Scientist: The target is a bacterial NAD-dependent epimerase/dehydratase family protein, possibly one domain of it: MSRILVTGATGKLGKTVIETLLKKMPANQIVALVRDEAKAADFKAKGVDIRFGDYDDRSSLDRAMQGAEKVLLISGGNAKNGLEQHQNVVDAAKQAGVKCMAYTSRCLKDRNTLGL

The starting antibody Fv, numbered sequentially along its heavy (H:) and light (L:) chains, is: VH: EVQLQESGPSLVKPSQTLSLTCSVTGDSITRNYWSWIRKFPGNKLEYMGYIYHNGNTYYHPSLKSRISITRDTSKNQYYLQLNSVTTEDTATYYCARNKAYYWGQGTSVTVSS VL: DIVLTQSPATLSVTPGDSVSLSCRASQSIDDYLHWYQQKSHESPRLLIKYASNLESGIPSRFSGSGSGTDFTLSINSVETEDFGMYFCQQSYDKPLTFGGGTKLEIK

Predicted starting complex, target first:
Amino acid sequence: MSRILVTGATGKLGKTVIETLLKKMPANQIVALVRDEAKAADFKAKGVDIRFGDYDDRSSLDRAMQGAEKVLLISGGNAKNGLEQHQNVVDAAKQAGVKCMAYTSRCLKDRNTLGL
Amino acid sequence: EVQLQESGPSLVKPSQTLSLTCSVTGDSITRNYWSWIRKFPGNKLEYMGYIYHNGNTYYHPSLKSRISITRDTSKNQYYLQLNSVTTEDTATYYCARNKAYYWGQGTSVTVSS
Amino acid sequence: DIVLTQSPATLSVTPGDSVSLSCRASQSIDDYLHWYQQKSHESPRLLIKYASNLESGIPSRFSGSGSGTDFTLSINSVETEDFGMYFCQQSYDKPLTFGGGTKLEIK
Repeated sequence: MSRILVTGATGKLGKTVIETLLKKMPANQIVALVRDEAKAADFKAKGVDIRFGDYDDRSSLDRAMQGAEKVLLISGGNAKNGLEQHQNVVDAAKQAGVKCMAYTSRCLKDRNTLGL
Repeated sequence: EVQLQESGPSLVKPSQTLSLTCSVTGDSITRNYWSWIRKFPGNKLEYMGYIYHNGNTYYHPSLKSRISITRDTSKNQYYLQLNSVTTEDTATYYCARNKAYYWGQGTSVTVSS
Repeated sequence: DIVLTQSPATLSVTPGDSVSLSCRASQSIDDYLHWYQQKSHESPRLLIKYASNLESGIPSRFSGSGSGTDFTLSINSVETEDFGMYFCQQSYDKPLTFGGGTKLEIK
């Protein structure tokens, strides 16, 4: 029973990723990490597990990571401190025992965010 | 519930060092961001800096030469030290969690001879 | 540094009025804009995160909108407990900065 958590789930790329996952696996195995749960109502109606996460609130990320085995980190933030935010996600995933992480980014030089 | 409480002197003389303590209950300072923010007379707010859970710090560039934020994880406290104060450092000082989300009660500090 | 300009500086209203408070950023900050309320003799209280995300425990008469440079805090049917100062704050880039505030006062 692999549960996949997808970050940036209400962004354009994140929505496309979740829509693609829904064609390939049961909705209850997909966790959508969002900053605003109201924007994910369509995915919730389809049975996707909607969880709140704020990259500047480590405790919110720790709660959201519970039960996740895989994390897909979608680089969706445009903030200039985005590397620090990605590190927060990686740290929360490690503490929760996530077994596998993948990410999308503009550039492969951000490989340090894969430090599982 | 998380509570943050500032403590320290209410009056400091110019050229001295201002030292404040933030005591945290209900959460561990080894998680998230722990900040100092001040409010000047006239309602101007300034974000002074933070200590992150890994011990790394960030300081506002205008304060970098005279500010220090440290912690004592065994006491669940973190500290502000501001060197060489002037009357322009008179403000209400707040500690805050998650950068600027959740604030303590604030402590008023006057710098005066 | 990213400058946040709040307007108006003071807004005088009668309880029951609906109001909008403006925050304008000197450059695009996407949705990295947060709103706070500070009543007399109290600490700032977080109302809205990321332009439009209502903080848990905040009444639904508060809402936020905007992206990029122009942001609005709206209060539908102001209540007597709503009077006080309102600040916007950006977390897009360091140094983190606050707006100059809007005072909401009884007419």

Colleague: All structures and binding effects here are computed, not measured.

Scientist: If L:p.Asp31Ser + L:p.Tyr50Phe were made, would binding suffer?

Colleague: No, it is predicted to hold steady, so the parent stays. In CDR-L1, L:Ser31 trades a salt bridge with target Arg35 for a hydrogen bond. In CDR-L2, L:Phe50 loses the hydrogen bond to target Asp54 but still packs against it and Arg35. New contacts from L:Tyr32 may compensate.

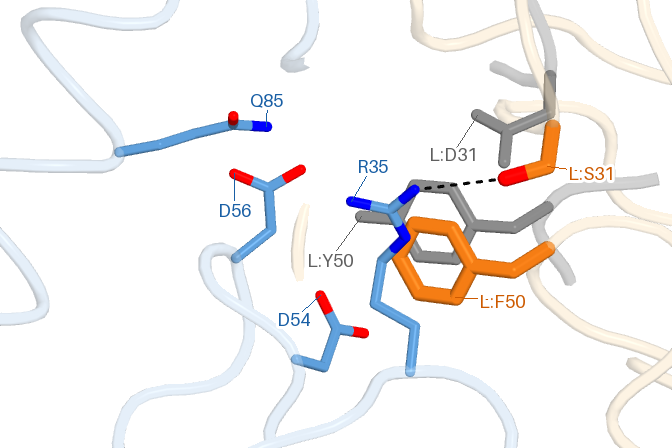
L:p.Asp31Ser + L:p.Tyr50Phe near target Arg35 and Asp54, with old side chains gray, new ones orange and target residues blue. Dashes in these pictures mark polar contacts in a single prediction; the text goes by what most predictions agree on, which may be fewer bonds.

Scientist: Which direction does binding move with H:p.Tyr33Lys + L:p.Asp93Tyr?

Colleague: Sharply downward, in the prediction. In the parent, H:Tyr33 of CDR-H1 packs against target Asp56 and hydrogen-bonds to Glu84 and Asn88, while L:Asp93 of CDR-L3 rests on target Lys80. The mutant cannot be placed reliably, so its contacts are unknown.

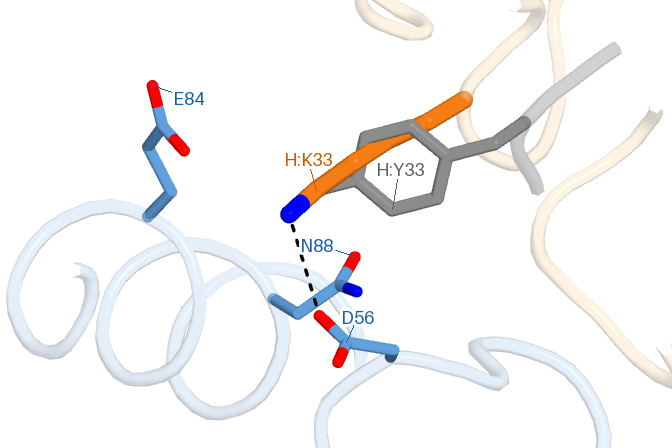
H:p.Tyr33Lys near target Asp56, Glu84 and Asn88.

Scientist: Evaluate L:p.Tyr32Thr + L:p.Tyr50Met: better binder, worse, or equivalent?

Colleague: A far worse predicted binder, with no dependable pose. L:Tyr32 of CDR-L1 normally touches target Ala79, and L:Tyr50 covers target Arg35 and Asp54. Removing both rings may cost too much packing.

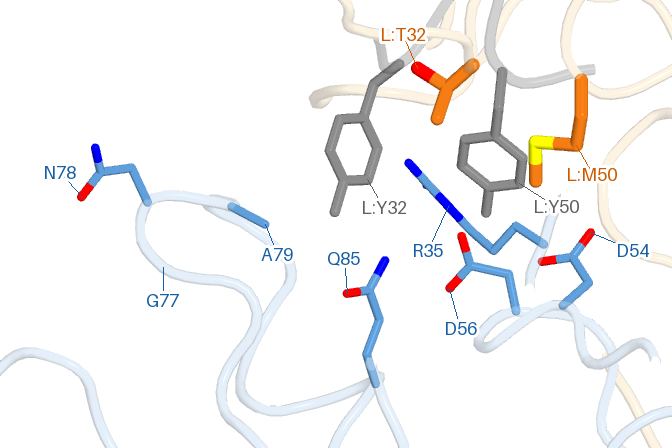
L:p.Tyr32Thr + L:p.Tyr50Met near target Arg35, Asp54 and Ala79.

Scientist: Does H:p.Asn98Gly + H:p.Lys99Arg improve binding, or is it a liability?

Colleague: It's a large predicted liability. In the parent's CDR-H3, H:Asn98 hydrogen-bonds to target Asp57, and H:Lys99 forms salt bridges with target Asp56 and Glu84. Arginine keeps the charge but changes its shape, and glycine may loosen the loop, though no trustworthy pose confirms either cause.

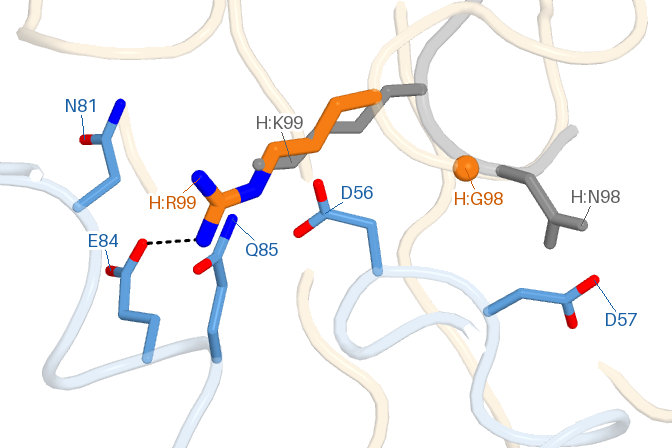
H:p.Asn98Gly + H:p.Lys99Arg near target Asp56, Asp57 and Glu84.

Scientist: What's the likely effect of H:p.Asn98Gly + L:p.Asp30Ser?

Colleague: A predicted loss in binding, with the placement uncertain. The side chains hydrogen-bonding to target Asp57 and, from CDR-L1, to target Asn78 are both replaced. The predicted drop is milder than with H:Arg99, hinting that arginine contributes to that larger loss.

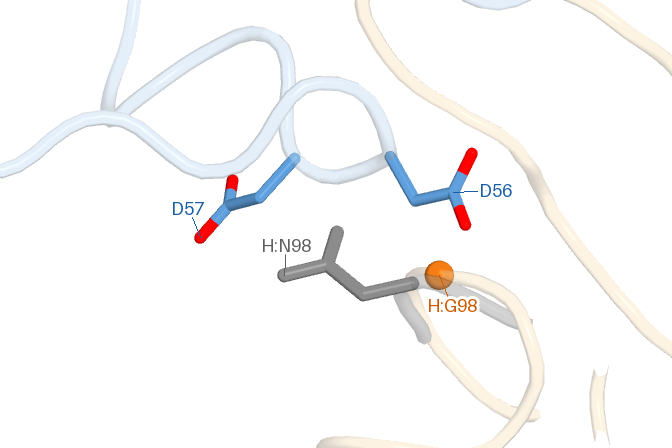
H:p.Asn98Gly near target Asp56 and Asp57.

Scientist: Would binding suffer with L:p.Ser52Val + L:p.Asn53Glu?

Colleague: Yes, it is predicted to suffer badly. In CDR-L2, L:Ser52 only grazes the target, while L:Asn53 hydrogen-bonds to the backbone of target Arg35 and packs against Asp36. No clear pose emerges, but glutamate might be repelled by target Asp36 and Glu37.

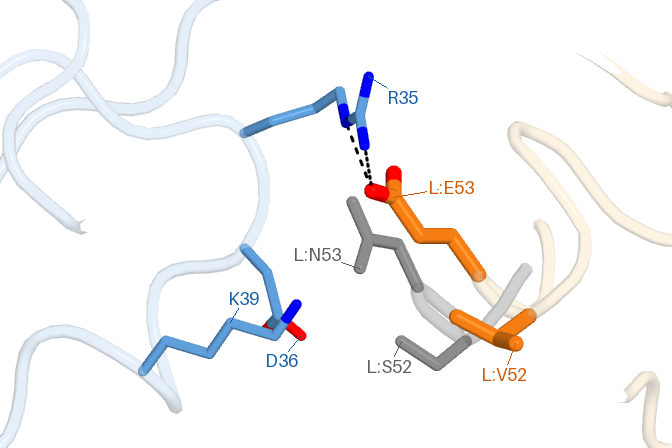
L:p.Ser52Val + L:p.Asn53Glu near target Arg35, Asp36 and Lys39.

Scientist: Which way does binding move with H:p.Asn98Tyr + H:p.Tyr101Lys?

Colleague: Steeply downward, as modelled, without a settled pose. These CDR-H3 positions normally pack against and hydrogen-bond to target Asp57 and Asp54, respectively. Adding positive charge near an acidic loop apparently cannot make up for disturbing that fit.

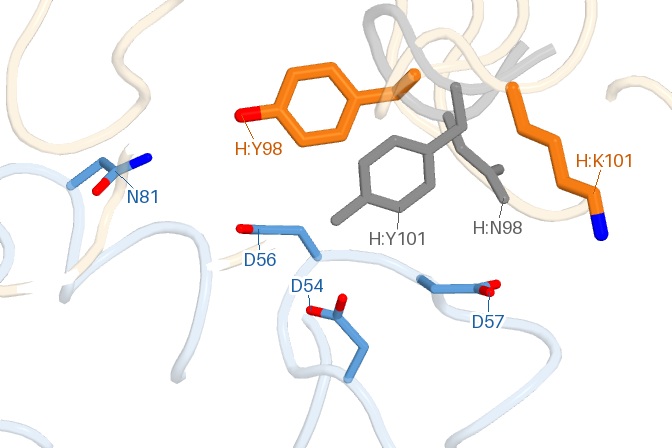
H:p.Asn98Tyr + H:p.Tyr101Lys near target Asp54, Asp56 and Asp57.

Scientist: Evaluate L:p.Ser52Arg + L:p.Asn53Arg: better, worse, or equivalent?

Colleague: A better predicted binder, and it becomes the parent. L:Arg52 reaches target Asp36 for a salt bridge. L:Arg53 gives up asparagine's contacts to pair with target Glu37 and pack against Phe52. Long, positive side chains seem to suit this acidic patch. L:Asp30 and L:Tyr32 also gain bonds to target Arg35.

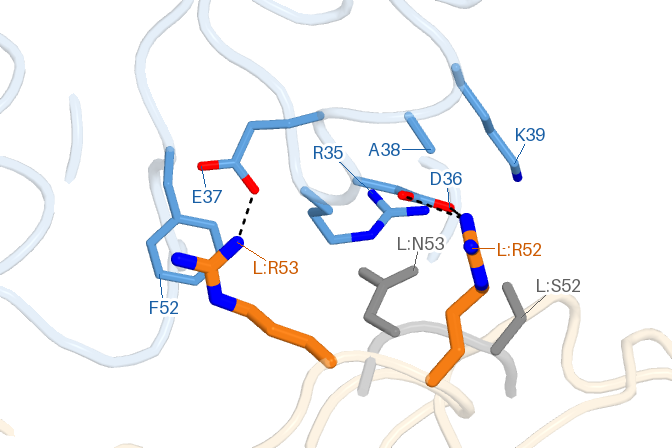
L:p.Ser52Arg + L:p.Asn53Arg near target Asp36, Glu37 and Phe52.

Scientist: Is L:p.Tyr32Trp + L:p.Arg53His an improvement or a liability?

Colleague: Neither; it's predicted to be neutral, and the parent stays. L:Trp32 loses tyrosine's hydrogen bonds but spreads across target Arg35, Asn78, Ala79 and Gln85. L:His53 keeps the packing against target Phe52 without the Glu37 salt bridge, so that bridge may be dispensable.

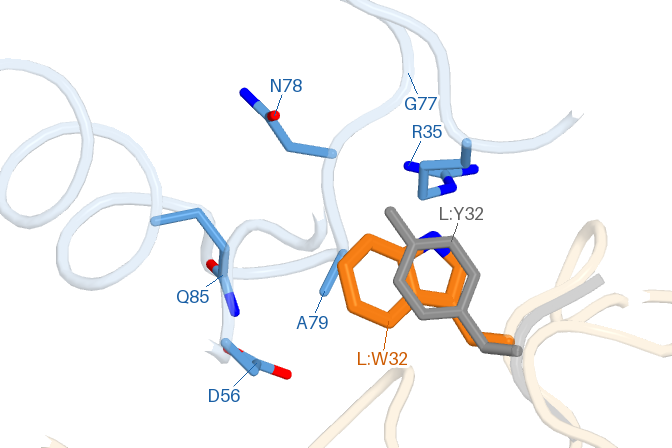
L:p.Tyr32Trp near target Arg35, Asn78, Ala79 and Gln85.

Scientist: What's the likely effect of H:p.Tyr52Asn + L:p.Asp31Trp?

Colleague: Binding is predicted to weaken. In CDR-H2, H:Tyr52 hydrogen-bonds to target Asn88 and the Glu84 backbone, whereas the shorter asparagine makes no lasting contact with that helix. L:Trp31 packs against target Arg35, but the salt bridges to it from both L:Asp31 and L:Asp30 disappear. Either side could explain the loss.

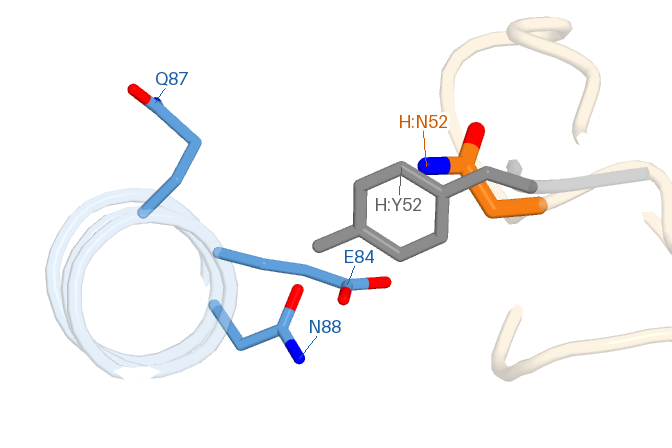
H:p.Tyr52Asn near target Glu84, Gln87 and Asn88.

Scientist: If L:p.Arg53Met + L:p.Lys94Tyr were made, would binding suffer?

Colleague: No, predicted binding holds steady, so neither is kept. L:Met53 loses the bridge to target Glu37 but packs against Arg35, Asp36 and Phe52. In CDR-L3, L:Tyr94 replaces a salt bridge to target Glu84 with a hydrogen bond and packing. Close contact seems able to stand in for charge here.

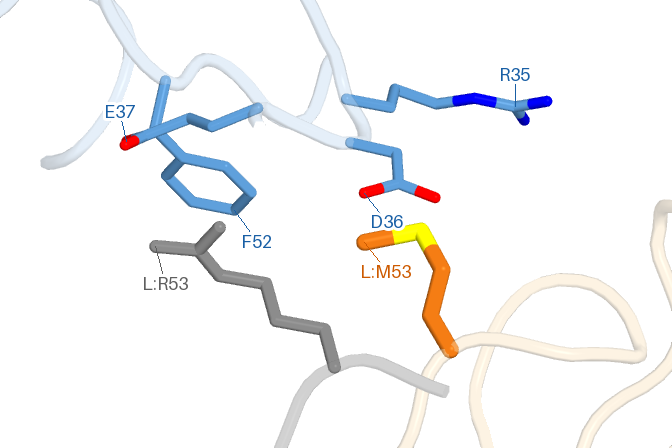
L:p.Arg53Met near target Arg35, Asp36, Glu37 and Phe52.

Scientist: Which direction does binding take with H:p.Tyr33Gln + L:p.Tyr50Lys?

Colleague: Far downward, by prediction, and the pose is unresolved. The tyrosines contacting target Glu84, Arg35 and Asp54 give way to flexible chains. Lysine could pair with Asp54, but it would also bring positive charge beside Arg35.

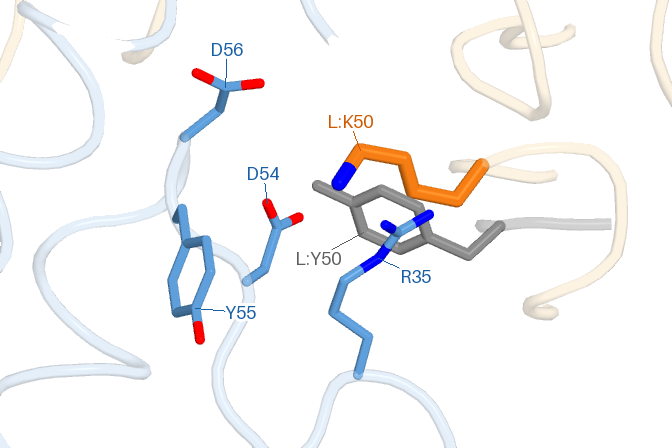
L:p.Tyr50Lys near target Arg35 and Asp54.

Scientist: How does H:p.Lys99Arg + L:p.Tyr50Arg compare with the parent?

Colleague: It's a much worse predicted binder, with no reliable placement. H:Lys99 normally packs and pairs with target Asp56, and arginine may fit poorly there. L:Arg50 may be repelled by target Arg35. Neither substitution appears alone, so the blame can't be divided.

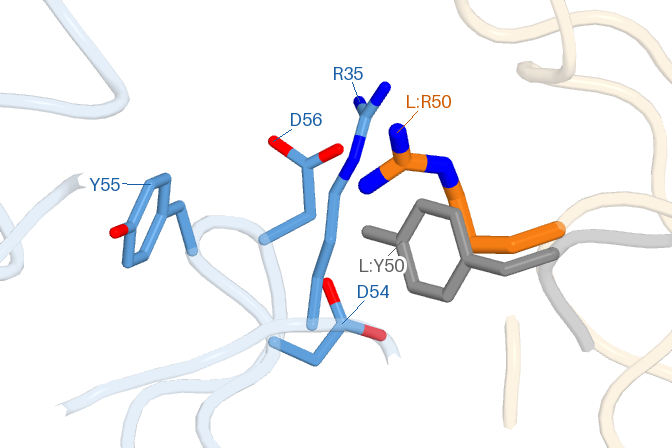
L:p.Tyr50Arg near target Arg35 and Asp54.

Scientist: Does H:p.Tyr33Pro + H:p.Asn98Lys help or hurt?

Colleague: It's a predicted liability. H:Lys98 gains a salt bridge with target Asp57 but loses the hydrogen bond to the Asp56 backbone. H:Pro33 drops the bond to target Glu84 and only brushes Asp56, while H:Asn32 stops packing against target Arg58. The new bridge apparently cannot cover those losses.

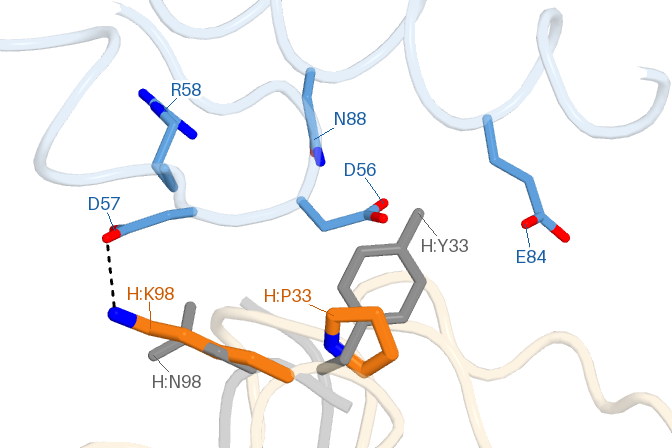
H:p.Tyr33Pro + H:p.Asn98Lys near target Asp56, Asp57, Arg58 and Glu84.

Scientist: What's the likely effect of H:p.Arg31Pro + H:p.Tyr52Phe?

Colleague: A predicted gain in binding, and both carry forward into the new parent. In CDR-H1, H:Arg31 has no stable contact, whereas proline packs against target Arg58, taking over from H:Asn32 and perhaps easing repulsion. H:Phe52 gives up hydrogen bonds but lies along target Glu84, Gln87 and Asn88, suggesting the ring matters more than the hydroxyl.

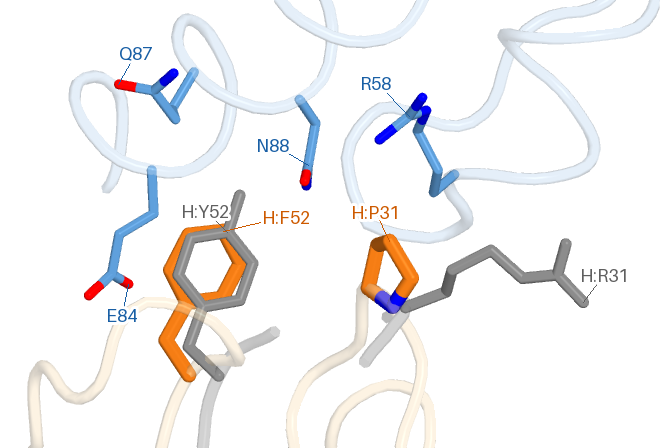
H:p.Arg31Pro + H:p.Tyr52Phe near target Arg58, Glu84, Gln87 and Asn88.

Scientist: Would binding suffer with H:p.Tyr33Leu + L:p.Tyr92Glu?

Colleague: No, it is expected to stay level, leaving the parent unchanged. H:Leu33 loses contact with target Asp56 but still packs against Glu84, so a ring seems optional there. In CDR-L3, L:Glu92 exchanges packing against target Asn78 for a backbone hydrogen bond to Asn81.

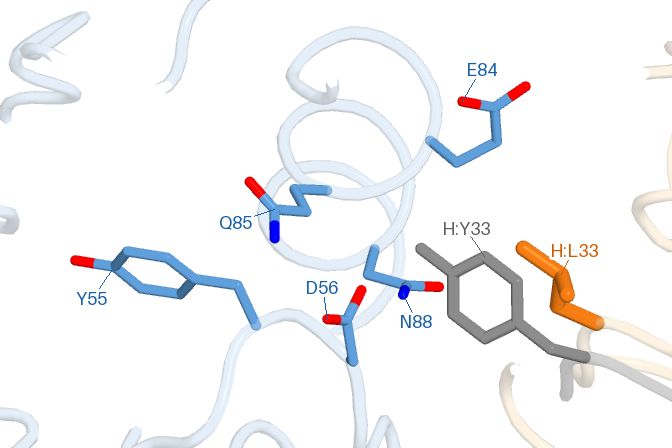
H:p.Tyr33Leu near target Asp56, Glu84 and Asn88.

Scientist: Where does binding go with H:p.Tyr33Asp + L:p.Tyr50Ala?

Colleague: Strongly downward, as computed. H:Asp33 scarcely reaches target Asp56 and puts negative charge in acidic surroundings. L:Ala50 loses target Asp54 and only skims Arg35. Salt bridges from L:Asp30 to target Arg35 and L:Asp31 to target Lys39 also vanish. Both replacements seem too short to maintain the packing.

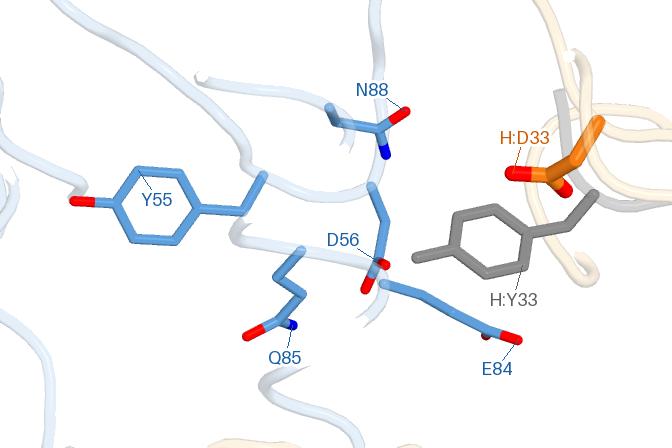
H:p.Tyr33Asp near target Asp56, Glu84 and Asn88.

Scientist: Evaluate L:p.Tyr32Ile + L:p.Tyr50Phe: better, worse, or equivalent?

Colleague: A better predicted binder, and both are kept. L:Ile32 packs against target Arg35 without tyrosine's hydrogen bond. L:Phe50 loses its bond to target Asp54, still covers that residue and Arg35, and adds Phe52. Nonpolar packing may explain the gain, though L:Phe50 is neutral in its earlier pairing and can't take sole credit.

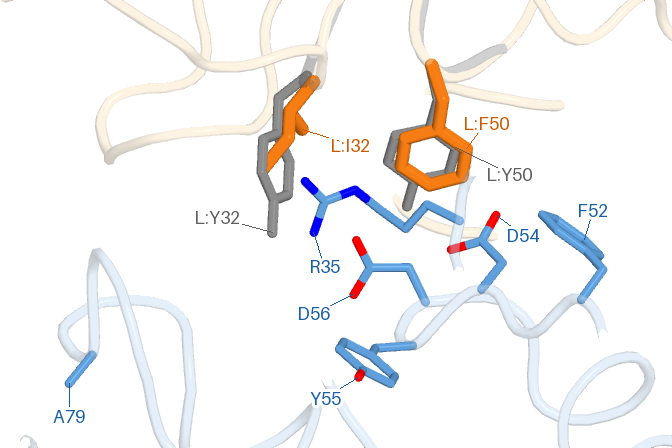
L:p.Tyr32Ile + L:p.Tyr50Phe near target Arg35, Phe52 and Asp54.

Scientist: Which design is best overall?

Colleague: That last mutant, which is predicted to bind far better than the start, with a confidently modelled interface. It carries H:p.Arg31Pro + H:p.Tyr52Phe + L:p.Tyr32Ile + L:p.Ser52Arg + L:p.Asn53Arg + L:p.Tyr50Phe: VH: EVQLQESGPSLVKPSQTLSLTCSVTGDSITPNYWSWIRKFPGNKLEYMGYIFHNGNTYYHPSLKSRISITRDTSKNQYYLQLNSVTTEDTATYYCARNKAYYWGQGTSVTVSS VL: DIVLTQSPATLSVTPGDSVSLSCRASQSIDDILHWYQQKSHESPRLLIKFARRLESGIPSRFSGSGSGTDFTLSINSVETEDFGMYFCQQSYDKPLTFGGGTKLEIK

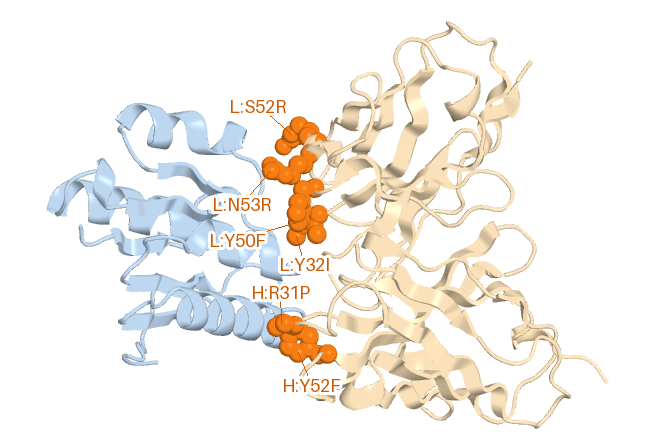
The final complex, with the target pale blue, the binder pale orange and side chains that differ from the start as orange spheres.

Scientist: So what does this target want from a binder?

Colleague: The predictions favor packing combined with well-placed charge, though paired substitutions make each position's role an inference.

Around target Arg35, Phe52 and Asp54, they favor an aromatic ring at L:50, preferably phenylalanine paired with L:Ile32. Along the target helix bearing Glu84 and Asn88, they favor H:Phe52 and tyrosine, or possibly leucine, at H:33. H:Pro31 suits target Arg58.

The target's acidic loop from Asp54 to Asp57 is best served by retaining H:Asn98, H:Lys99 and H:Tyr101, with framework L:Lys49 bridging to Asp54. Arginines at L:52 and L:53 suit target Asp36 and Glu37, although L:53 tolerates histidine or methionine. L:Asp31 pairs with target Arg35 and Lys39.

The predictions argue against losing the ring at L:50 or H:52, putting proline or strongly polar side chains at H:33, placing glutamate at L:53, or reshaping CDR-H3, even to add positive charge.